# Side-chain changes in a minibinder against tRNA-specific adenosine deaminase

## The starting design and how it sat

The starting design was a helical minibinder of 91 residues. Its target was tRNA-specific adenosine deaminase from Gammaproteobacteria, an enzyme that converts adenosine to inosine in tRNA.

Target sequence: MNDEDWMRRALALAEQAAEAGEVPVGAVLVRDDTLLGEGYNQPIVAHDPTSHAEIMALRHAAHHEQNYRLPGSTLYVTLEPCTMCFGALVHARVSRLVYAASEPRAGVCVSQLQLPDAAFYNHKMRVEGGLLAEESAAMLKGFFASRRGR

Starting binder sequence: MSNRAEMRRLVRKARGLLREVKREEMSPEDARMYRRAKRRVRELAREARRARPSEEKAVIRKLAQVVSLLMALLWMLELRADQRRRRGHHQ

The predicted pose of the binder on its target:
Amino acid sequence: MNDEDWMRRALALAEQAAEAGEVPVGAVLVRDDTLLGEGYNQPIVAHDPTSHAEIMALRHAAHHEQNYRLPGSTLYVTLEPCTMCFGALVHARVSRLVYAASEPRAGVCVSQLQLPDAAFYNHKMRVEGGLLAEESAAMLKGFFASRRGR
Amino acid sequence: MSNRAEMRRLVRKARGLLREVKREEMSPEDARMYRRAKRRVRELAREARRARPSEEKAVIRKLAQVVSLLMALLWMLELRADQRRRRGHHQ
């Protein structure tokens, strides 16, 4: 599967978050064309502010691998990660981050901060944004528009 | 659609969104984001003109990224304007 195929899988997980009344964010963690873990945003349902899609995917993969370090892996996520999730990815030694839509308020790759370039991290992750960005942004807009009309 | 056509479409869309955002009332933070995005669009438009075939998909991703940022910024500005109207009740 290519990058677009994996991101479409993350978008399907984002749809599951929306169906549960959660902001539609989905994530998949992949190594060597194998799904290691996946998750969708669920902090409201789980009563857990850390239950973001990225964290859920990391937890799933780390449990499966029996190791919290996941080198050589790529995380695909439908929305630019915040500081919490970016730090978790660094701690897990994820090698590559691919995100779809930008998050202008909390995003830390290009929107608010440029954490991938921060000198204090002892692990450098390759970061790419924009893959299926318009599709992800439309899903987010549709979710918030439907709630506003209530 | 060719990669060249897609890059042109995204540049046009980004420029249109910049015009729409500029018409909205912005906090100082919003204005900083707007200026960064405007500079980024200018840089990417130049990059798109010079892109070799092997570079085109990477430029498309960068353009799509700034387009999504501008879409989100415009929507947040519209939401704040709507929220301000809804909260403009007497105490």

All structures and outcomes were computed rather than measured, with each effect derived by comparing predicted interfaces.

Helix 3 of the binder supplied most of the interface, running from Arg61, beside target Glu128, past the target loop around Pro104 to Trp75, against target Phe144. From helix 1, Arg9 and Lys13 formed salt bridges with target Glu134. From helix 2, Met33 touched target Pro104, and Arg36 hydrogen-bonded to the backbone of target Ser111.

Each round mutated the best design so far, called the template, and was compared with it. Mutations always refer to binder residues.

## Round 1: p.Lys13Tyr

The predicted outcome of p.Lys13Tyr was a large loss of binding. Lys13 on helix 1 had paired with target Glu134, and with tyrosine there the binder could not be placed reliably on the target. A bulky, neutral ring cannot replace a salt bridge, which probably contributed. The template kept lysine.

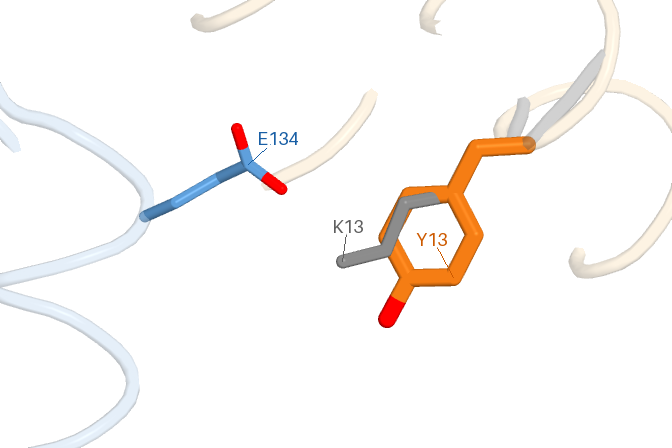
The p.Lys13Tyr variant laid onto the earlier design's pose, with the old side chain gray, the new one orange and target Glu134 blue. Here and below, any dashes link polar atoms that lie close in one sampled model; the description keeps to bonds found in a majority of the models.

## Round 2: p.Ala72Ile

With p.Ala72Ile, the binder was predicted to bind far more readily. On helix 3, alanine had reached only target Pro104, whereas isoleucine also met target Ala137 and Leu140. The larger, branched side chain probably filled a hydrophobic space between the target's loop and helix. Binder Arg61 and Met71 gained contacts too, although Gln65 lost a backbone hydrogen bond to target Ser102. This variant became the template.

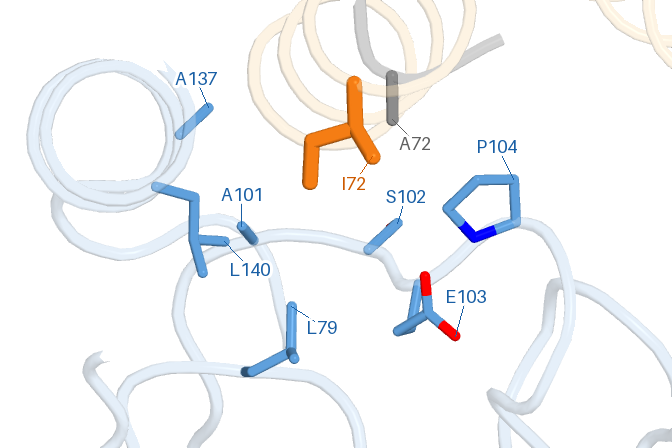
The site of p.Ala72Ile, with target residues including Pro104, Ala137 and Leu140.

## Round 3: p.Met33Leu

Relative to the template, p.Met33Leu made the modelled interaction neither appreciably stronger nor weaker. Both side chains rested against target Pro104 from helix 2, suggesting that one medium-sized hydrophobic residue could stand in for the other. The template kept methionine.

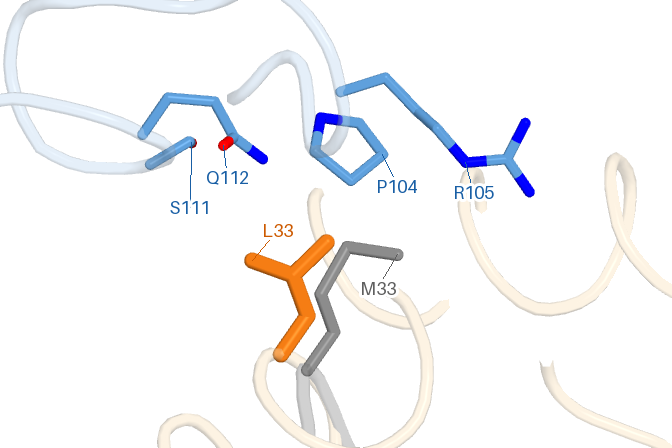
The site of p.Met33Leu, with target Pro104, Arg105, Ser111 and Gln112.

## Round 4: p.Glu6Lys

When p.Glu6Lys was applied, binding was expected to weaken. Glu6 on helix 1 had lain near target Glu134, another negative charge, and lysine found no lasting partner on the target. Removing a repulsion would ordinarily help, so the contacts did not explain the loss. The mutation was dropped.

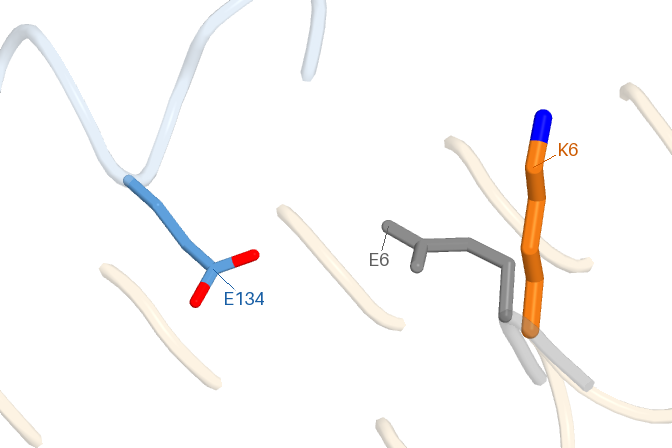
The site of p.Glu6Lys, with target Glu134.

## Round 5: p.Arg9His and p.Gln65Phe

Benchmarked against the template, the variant with p.Arg9His and p.Gln65Phe ranked far lower for predicted binding. Arg9 had formed a salt bridge with target Glu134, while Gln65 on helix 3 had hydrogen-bonded to target Tyr99 and touched target Gly129. The variant's position on the target was uncertain. Histidine is shorter than arginine and mostly neutral, and phenylalanine is bulky and lacks glutamine's amide, so either or both could have been responsible. Neither was kept.

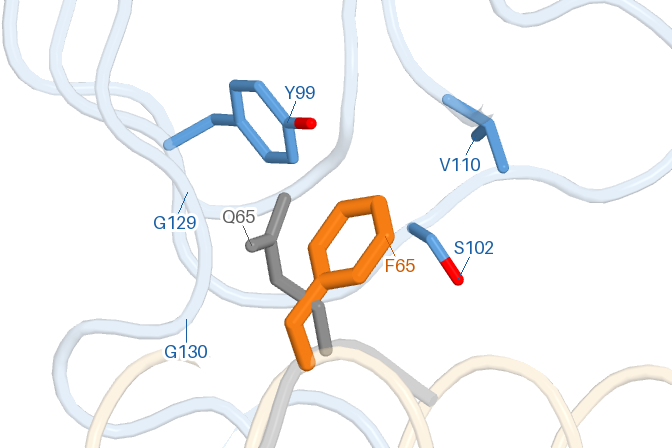
The site of p.Gln65Phe, with target residues including Tyr99, Ser102 and Gly129.

## Round 6: p.Val67Tyr

The prediction marked p.Val67Tyr as strongly affinity-reducing. Valine and tyrosine both lay against target Glu134 from helix 3, but binder Arg61 lost touch with target Gly130, as did binder Met71 with target Glu134. The large ring may have kept its neighbours from settling closely. Valine stayed.

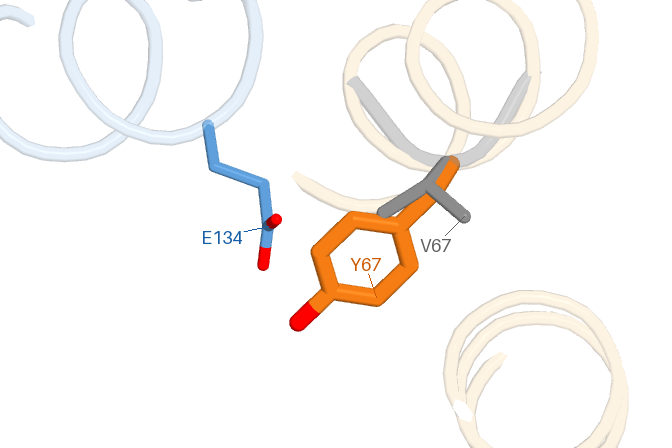
The site of p.Val67Tyr, with target Glu134.

## Round 7: p.Met76Phe

The computed outcome of p.Met76Phe was no real change in binding. Methionine on helix 3 had contacted target Pro104 and Arg105, and phenylalanine extended this to target Glu103. A nonpolar ring may have had little to gain from a charged neighbour. The template was unchanged.

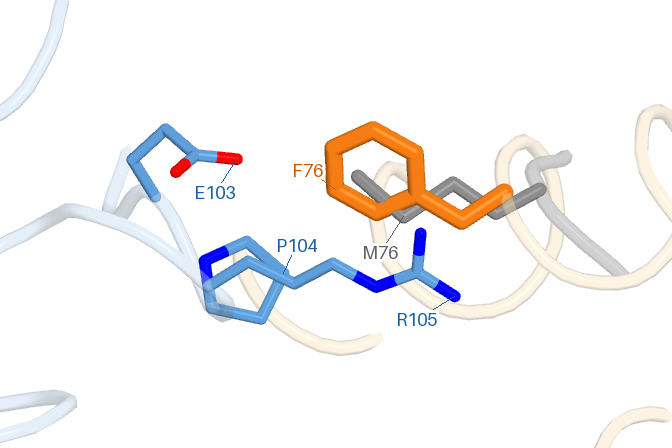
The site of p.Met76Phe, with target Glu103, Pro104 and Arg105.

## Round 8: p.Arg61Met and p.Asp82Lys

Carrying p.Arg61Met and p.Asp82Lys, the binder was predicted to bind far less readily. Methionine preserved the contacts of Arg61 with target Gly130 and Leu131 but lost the salt bridge to target Glu128. Farther along helix 3, Asp82 had paired with target Arg148, and lysine put a like charge there instead. Both changes looked electrostatically unfavorable, but their effects could not be separated. Both were discarded.

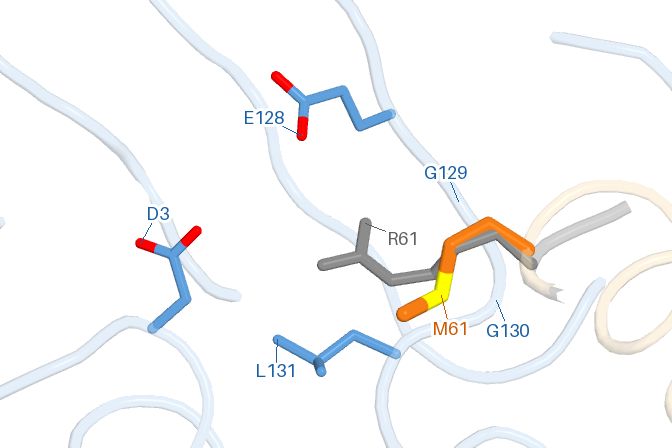
The site of p.Arg61Met, with target residues including Glu128, Gly130 and Leu131.

## Round 9: p.Glu78Trp

Compared with the template, p.Glu78Trp made the predicted interaction weaker. Old and new side chains on helix 3 only grazed target Arg148, while binder Arg86 now lay near that same positive charge. The bulky indole may have disturbed its surroundings, though its own contacts offered little explanation. Glutamate stayed.

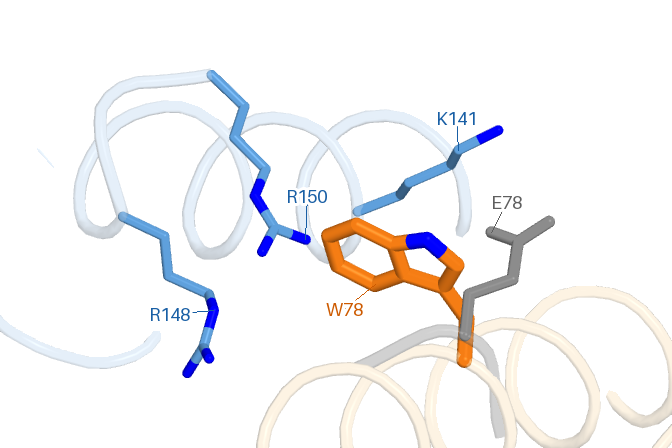
The site of p.Glu78Trp, with target Lys141, Arg148 and Arg150.

## Round 10: p.Gln65Ala

With p.Gln65Ala applied, binding was expected to persist essentially unchanged. Alanine gave up the hydrogen bond to target Tyr99 and the contact with target Gly129, but made a backbone hydrogen bond to target Ser102. Binder Arg61 also shifted its contacts, gaining a salt bridge to target Asp3 while nearing target Arg96 and leaving target Gly130. The amide therefore seemed dispensable, so its loss alone was unlikely to explain round 5. The template kept glutamine.

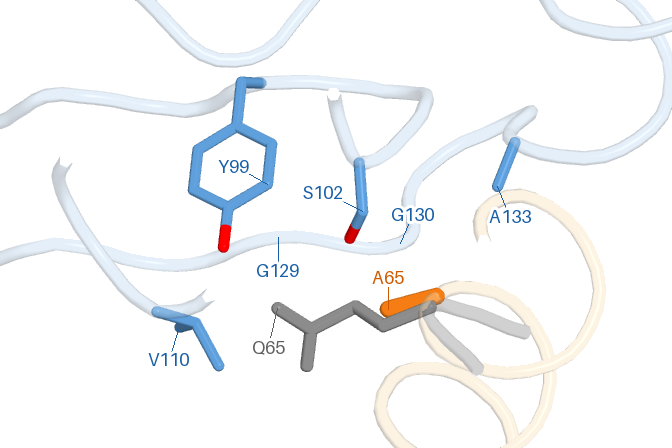
The site of p.Gln65Ala, with target residues including Tyr99, Ser102 and Gly129.

## Round 11: p.Ile72His

Set against the template, the p.Ile72His variant ranked far lower for computed binding. Histidine still touched target Pro104 but lost target Ala137 and Leu140, and binder Met76 came away from target Pro104. Together with round 2, this suggested that the site needed aliphatic bulk, which neither a methyl group nor a flat, polar ring supplied. Isoleucine was retained.

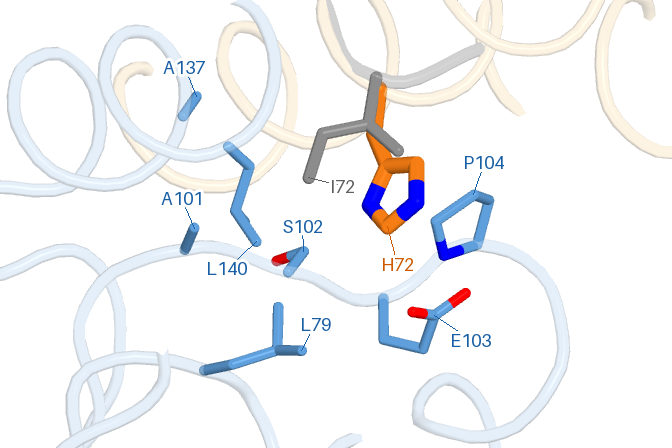
The site of p.Ile72His, with target residues including Pro104, Ala137 and Leu140.

## Round 12: p.Glu78Met

The prediction classed p.Glu78Met as roughly affinity-neutral. Like glutamate, methionine only brushed target Arg148, whose backbone gained a hydrogen bond from binder Arg86. Since the charge could be removed at little cost, tryptophan's penalty in round 9 more likely came from size or shape. The mutation was not carried forward.

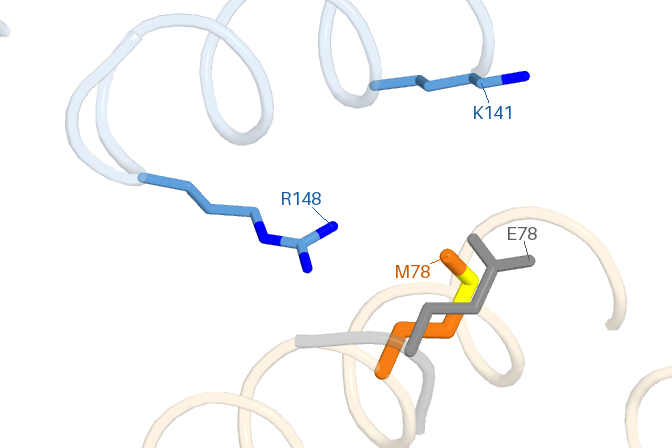
The site of p.Glu78Met, with target Lys141 and Arg148.

## Round 13: p.Lys13Asn

The modelled outcome of p.Lys13Asn was a loss of binding. The salt bridge to target Glu134 became a hydrogen bond from a shorter, neutral side chain. This partial replacement may explain why asparagine cost less than tyrosine had on the earlier template. Both results pointed to a preference for positive charge, and lysine stayed.

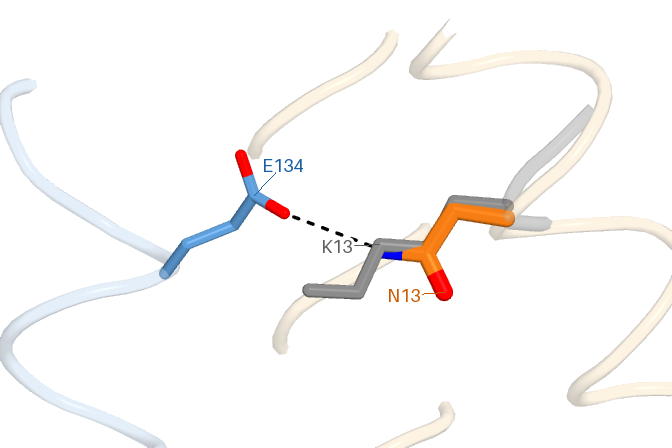
The site of p.Lys13Asn, with target Glu134.

## Round 14: p.Arg86Tyr

After p.Arg86Tyr, the binder was predicted to bind less readily. Arg86, near the end of helix 3, had made only marginal contact with target Arg148, and tyrosine made no consistent contact. Binder Met33, Arg36 and Leu73 actually gained contacts, so the interface gave no clear reason for the loss. The template kept arginine.

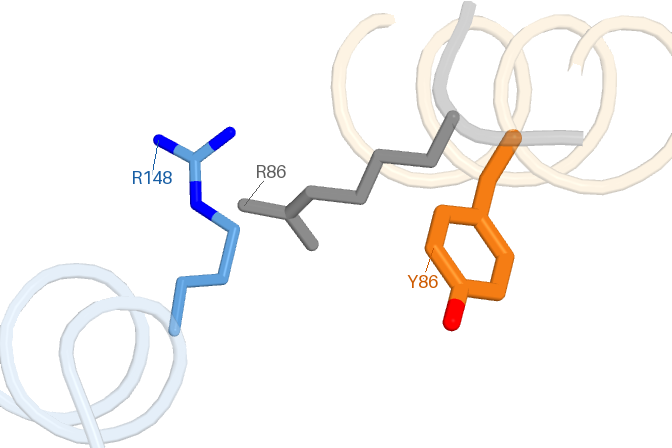
The site of p.Arg86Tyr, with target Arg148.

## Round 15: p.Met76Gln and p.Arg80Asp

Relative to the template, p.Met76Gln and p.Arg80Asp together made the predicted interaction stronger. Glutamine gave up methionine's contact with target Pro104, stayed against target Arg105 and added a hydrogen bond to target Glu103. One turn along helix 3, Arg80 had faced the like charge of target Arg105, with which aspartate now formed a salt bridge. The pair plausibly suited this charged loop better, although neither mutation could be credited alone. Both entered the template.

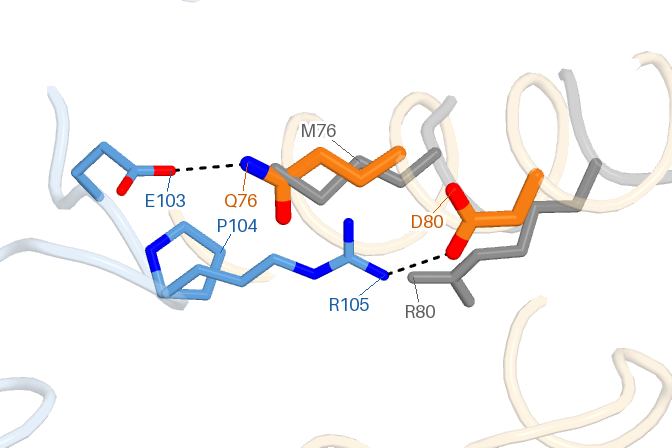
The sites of p.Met76Gln and p.Arg80Asp, with target Glu103, Pro104 and Arg105.

## Round 16: p.Met33Thr

When p.Met33Thr was applied, binding was expected to remain about the same. Methionine had lain against target Pro104 and Ser111 in this template, whereas the smaller, polar threonine hydrogen-bonded to target Gln112. The new bond may have offset the lost packing. Methionine stayed.

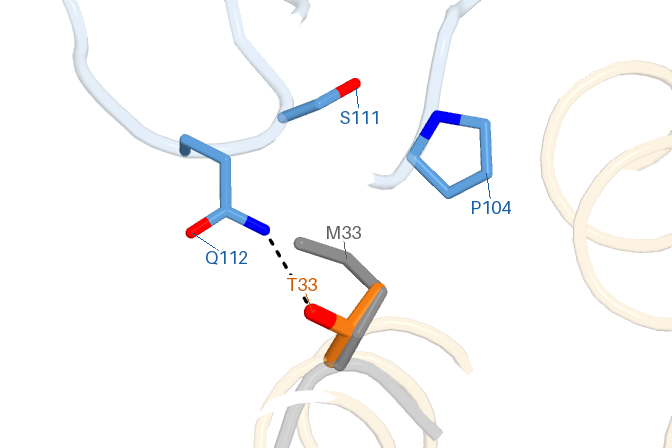
The site of p.Met33Thr, with target Pro104, Ser111 and Gln112.

## Round 17: p.Met33Arg

Benchmarked against the template, the p.Met33Arg variant ranked about equally for predicted binding. Arginine left target Ser111, lay along target Pro104 and Arg105, and hydrogen-bonded to the proline's backbone. Repulsion from target Arg105 may have cancelled any benefit, or this position may simply have mattered little, as leucine and threonine also suggested. The template was unchanged.

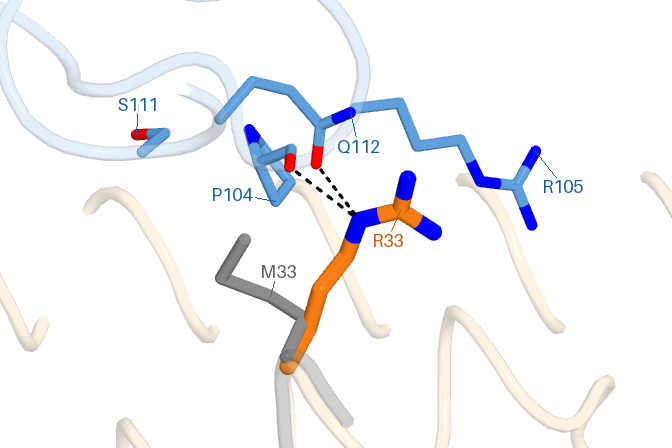
The site of p.Met33Arg, with target Pro104, Arg105, Ser111 and Gln112.

## Round 18: p.Trp75Gly

The prediction marked p.Trp75Gly as affinity-enhancing. Tryptophan had rested on target Phe144, while glycine only skimmed target Lys141 and Phe144. Its neighbours on helix 3 gained contacts, however: Met71 with target Lys141, Gln76 with target Phe144, and Glu78 with target Arg148. Binder Asp82 lost its salt bridge to that arginine.

Glycine usually destabilizes a helix, but removing the indole may have let this one settle closer to the target. The variant became the template.

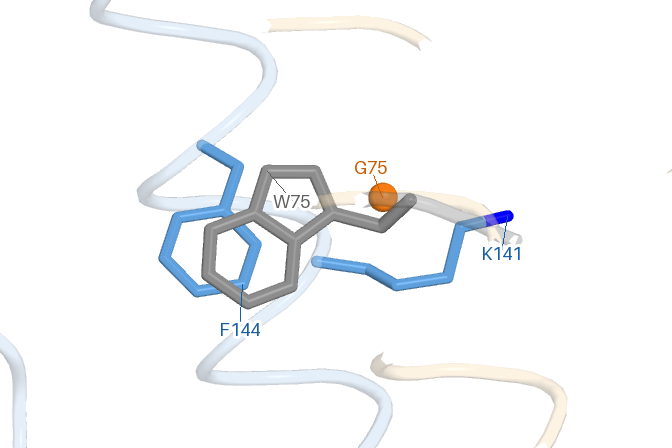
The site of p.Trp75Gly, with target Lys141 and Phe144.

## The resulting design

The best design of the series carried p.Ala72Ile, p.Trp75Gly, p.Met76Gln and p.Arg80Asp. It ranked far above the start for predicted binding, and its interface was modelled with confidence.

Final binder sequence: MSNRAEMRRLVRKARGLLREVKREEMSPEDARMYRRAKRRVRELAREARRARPSEEKAVIRKLAQVVSLLMILLGQLELDADQRRRRGHHQ

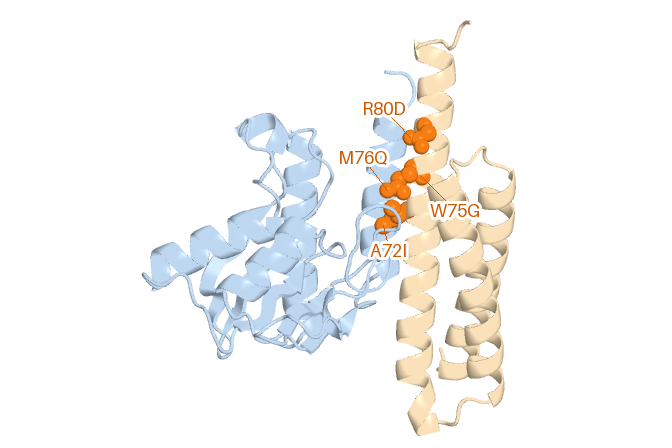
The whole final complex, with the target pale blue, the binder pale orange and the side chains that differ from the start as orange spheres.

## What this target wants from a binder

The predictions favored a hydrophobic centre on helix 3. Isoleucine at binder position 72 spanned target Pro104, Ala137 and Leu140 and far outranked alanine or histidine. Binder Ser68, Leu69, Met71, Leu73 and Leu79 extended the final contact surface but were never varied.

Around that centre, the predictions favored complementary polar groups. Lysine was preferred at binder position 13, opposite target Glu134, as was the pair Gln76 and Asp80, opposite target Glu103 and Arg105. Keeping binder Arg9, Arg61 and Asp82 also looked prudent, although each was changed only alongside another mutation. Binder Glu6 and Arg86 outranked their replacements for reasons the contacts did not reveal.

Binder position 33 tolerated varied chemistry, position 65 accepted alanine and position 78 accepted methionine. The changes to avoid, by these predictions, were removing the positive charge at position 13 and placing large aromatic rings where helix 3 met the target's helix: valine outranked tyrosine at 67, glutamate outranked tryptophan at 78, and glycine outranked tryptophan at 75.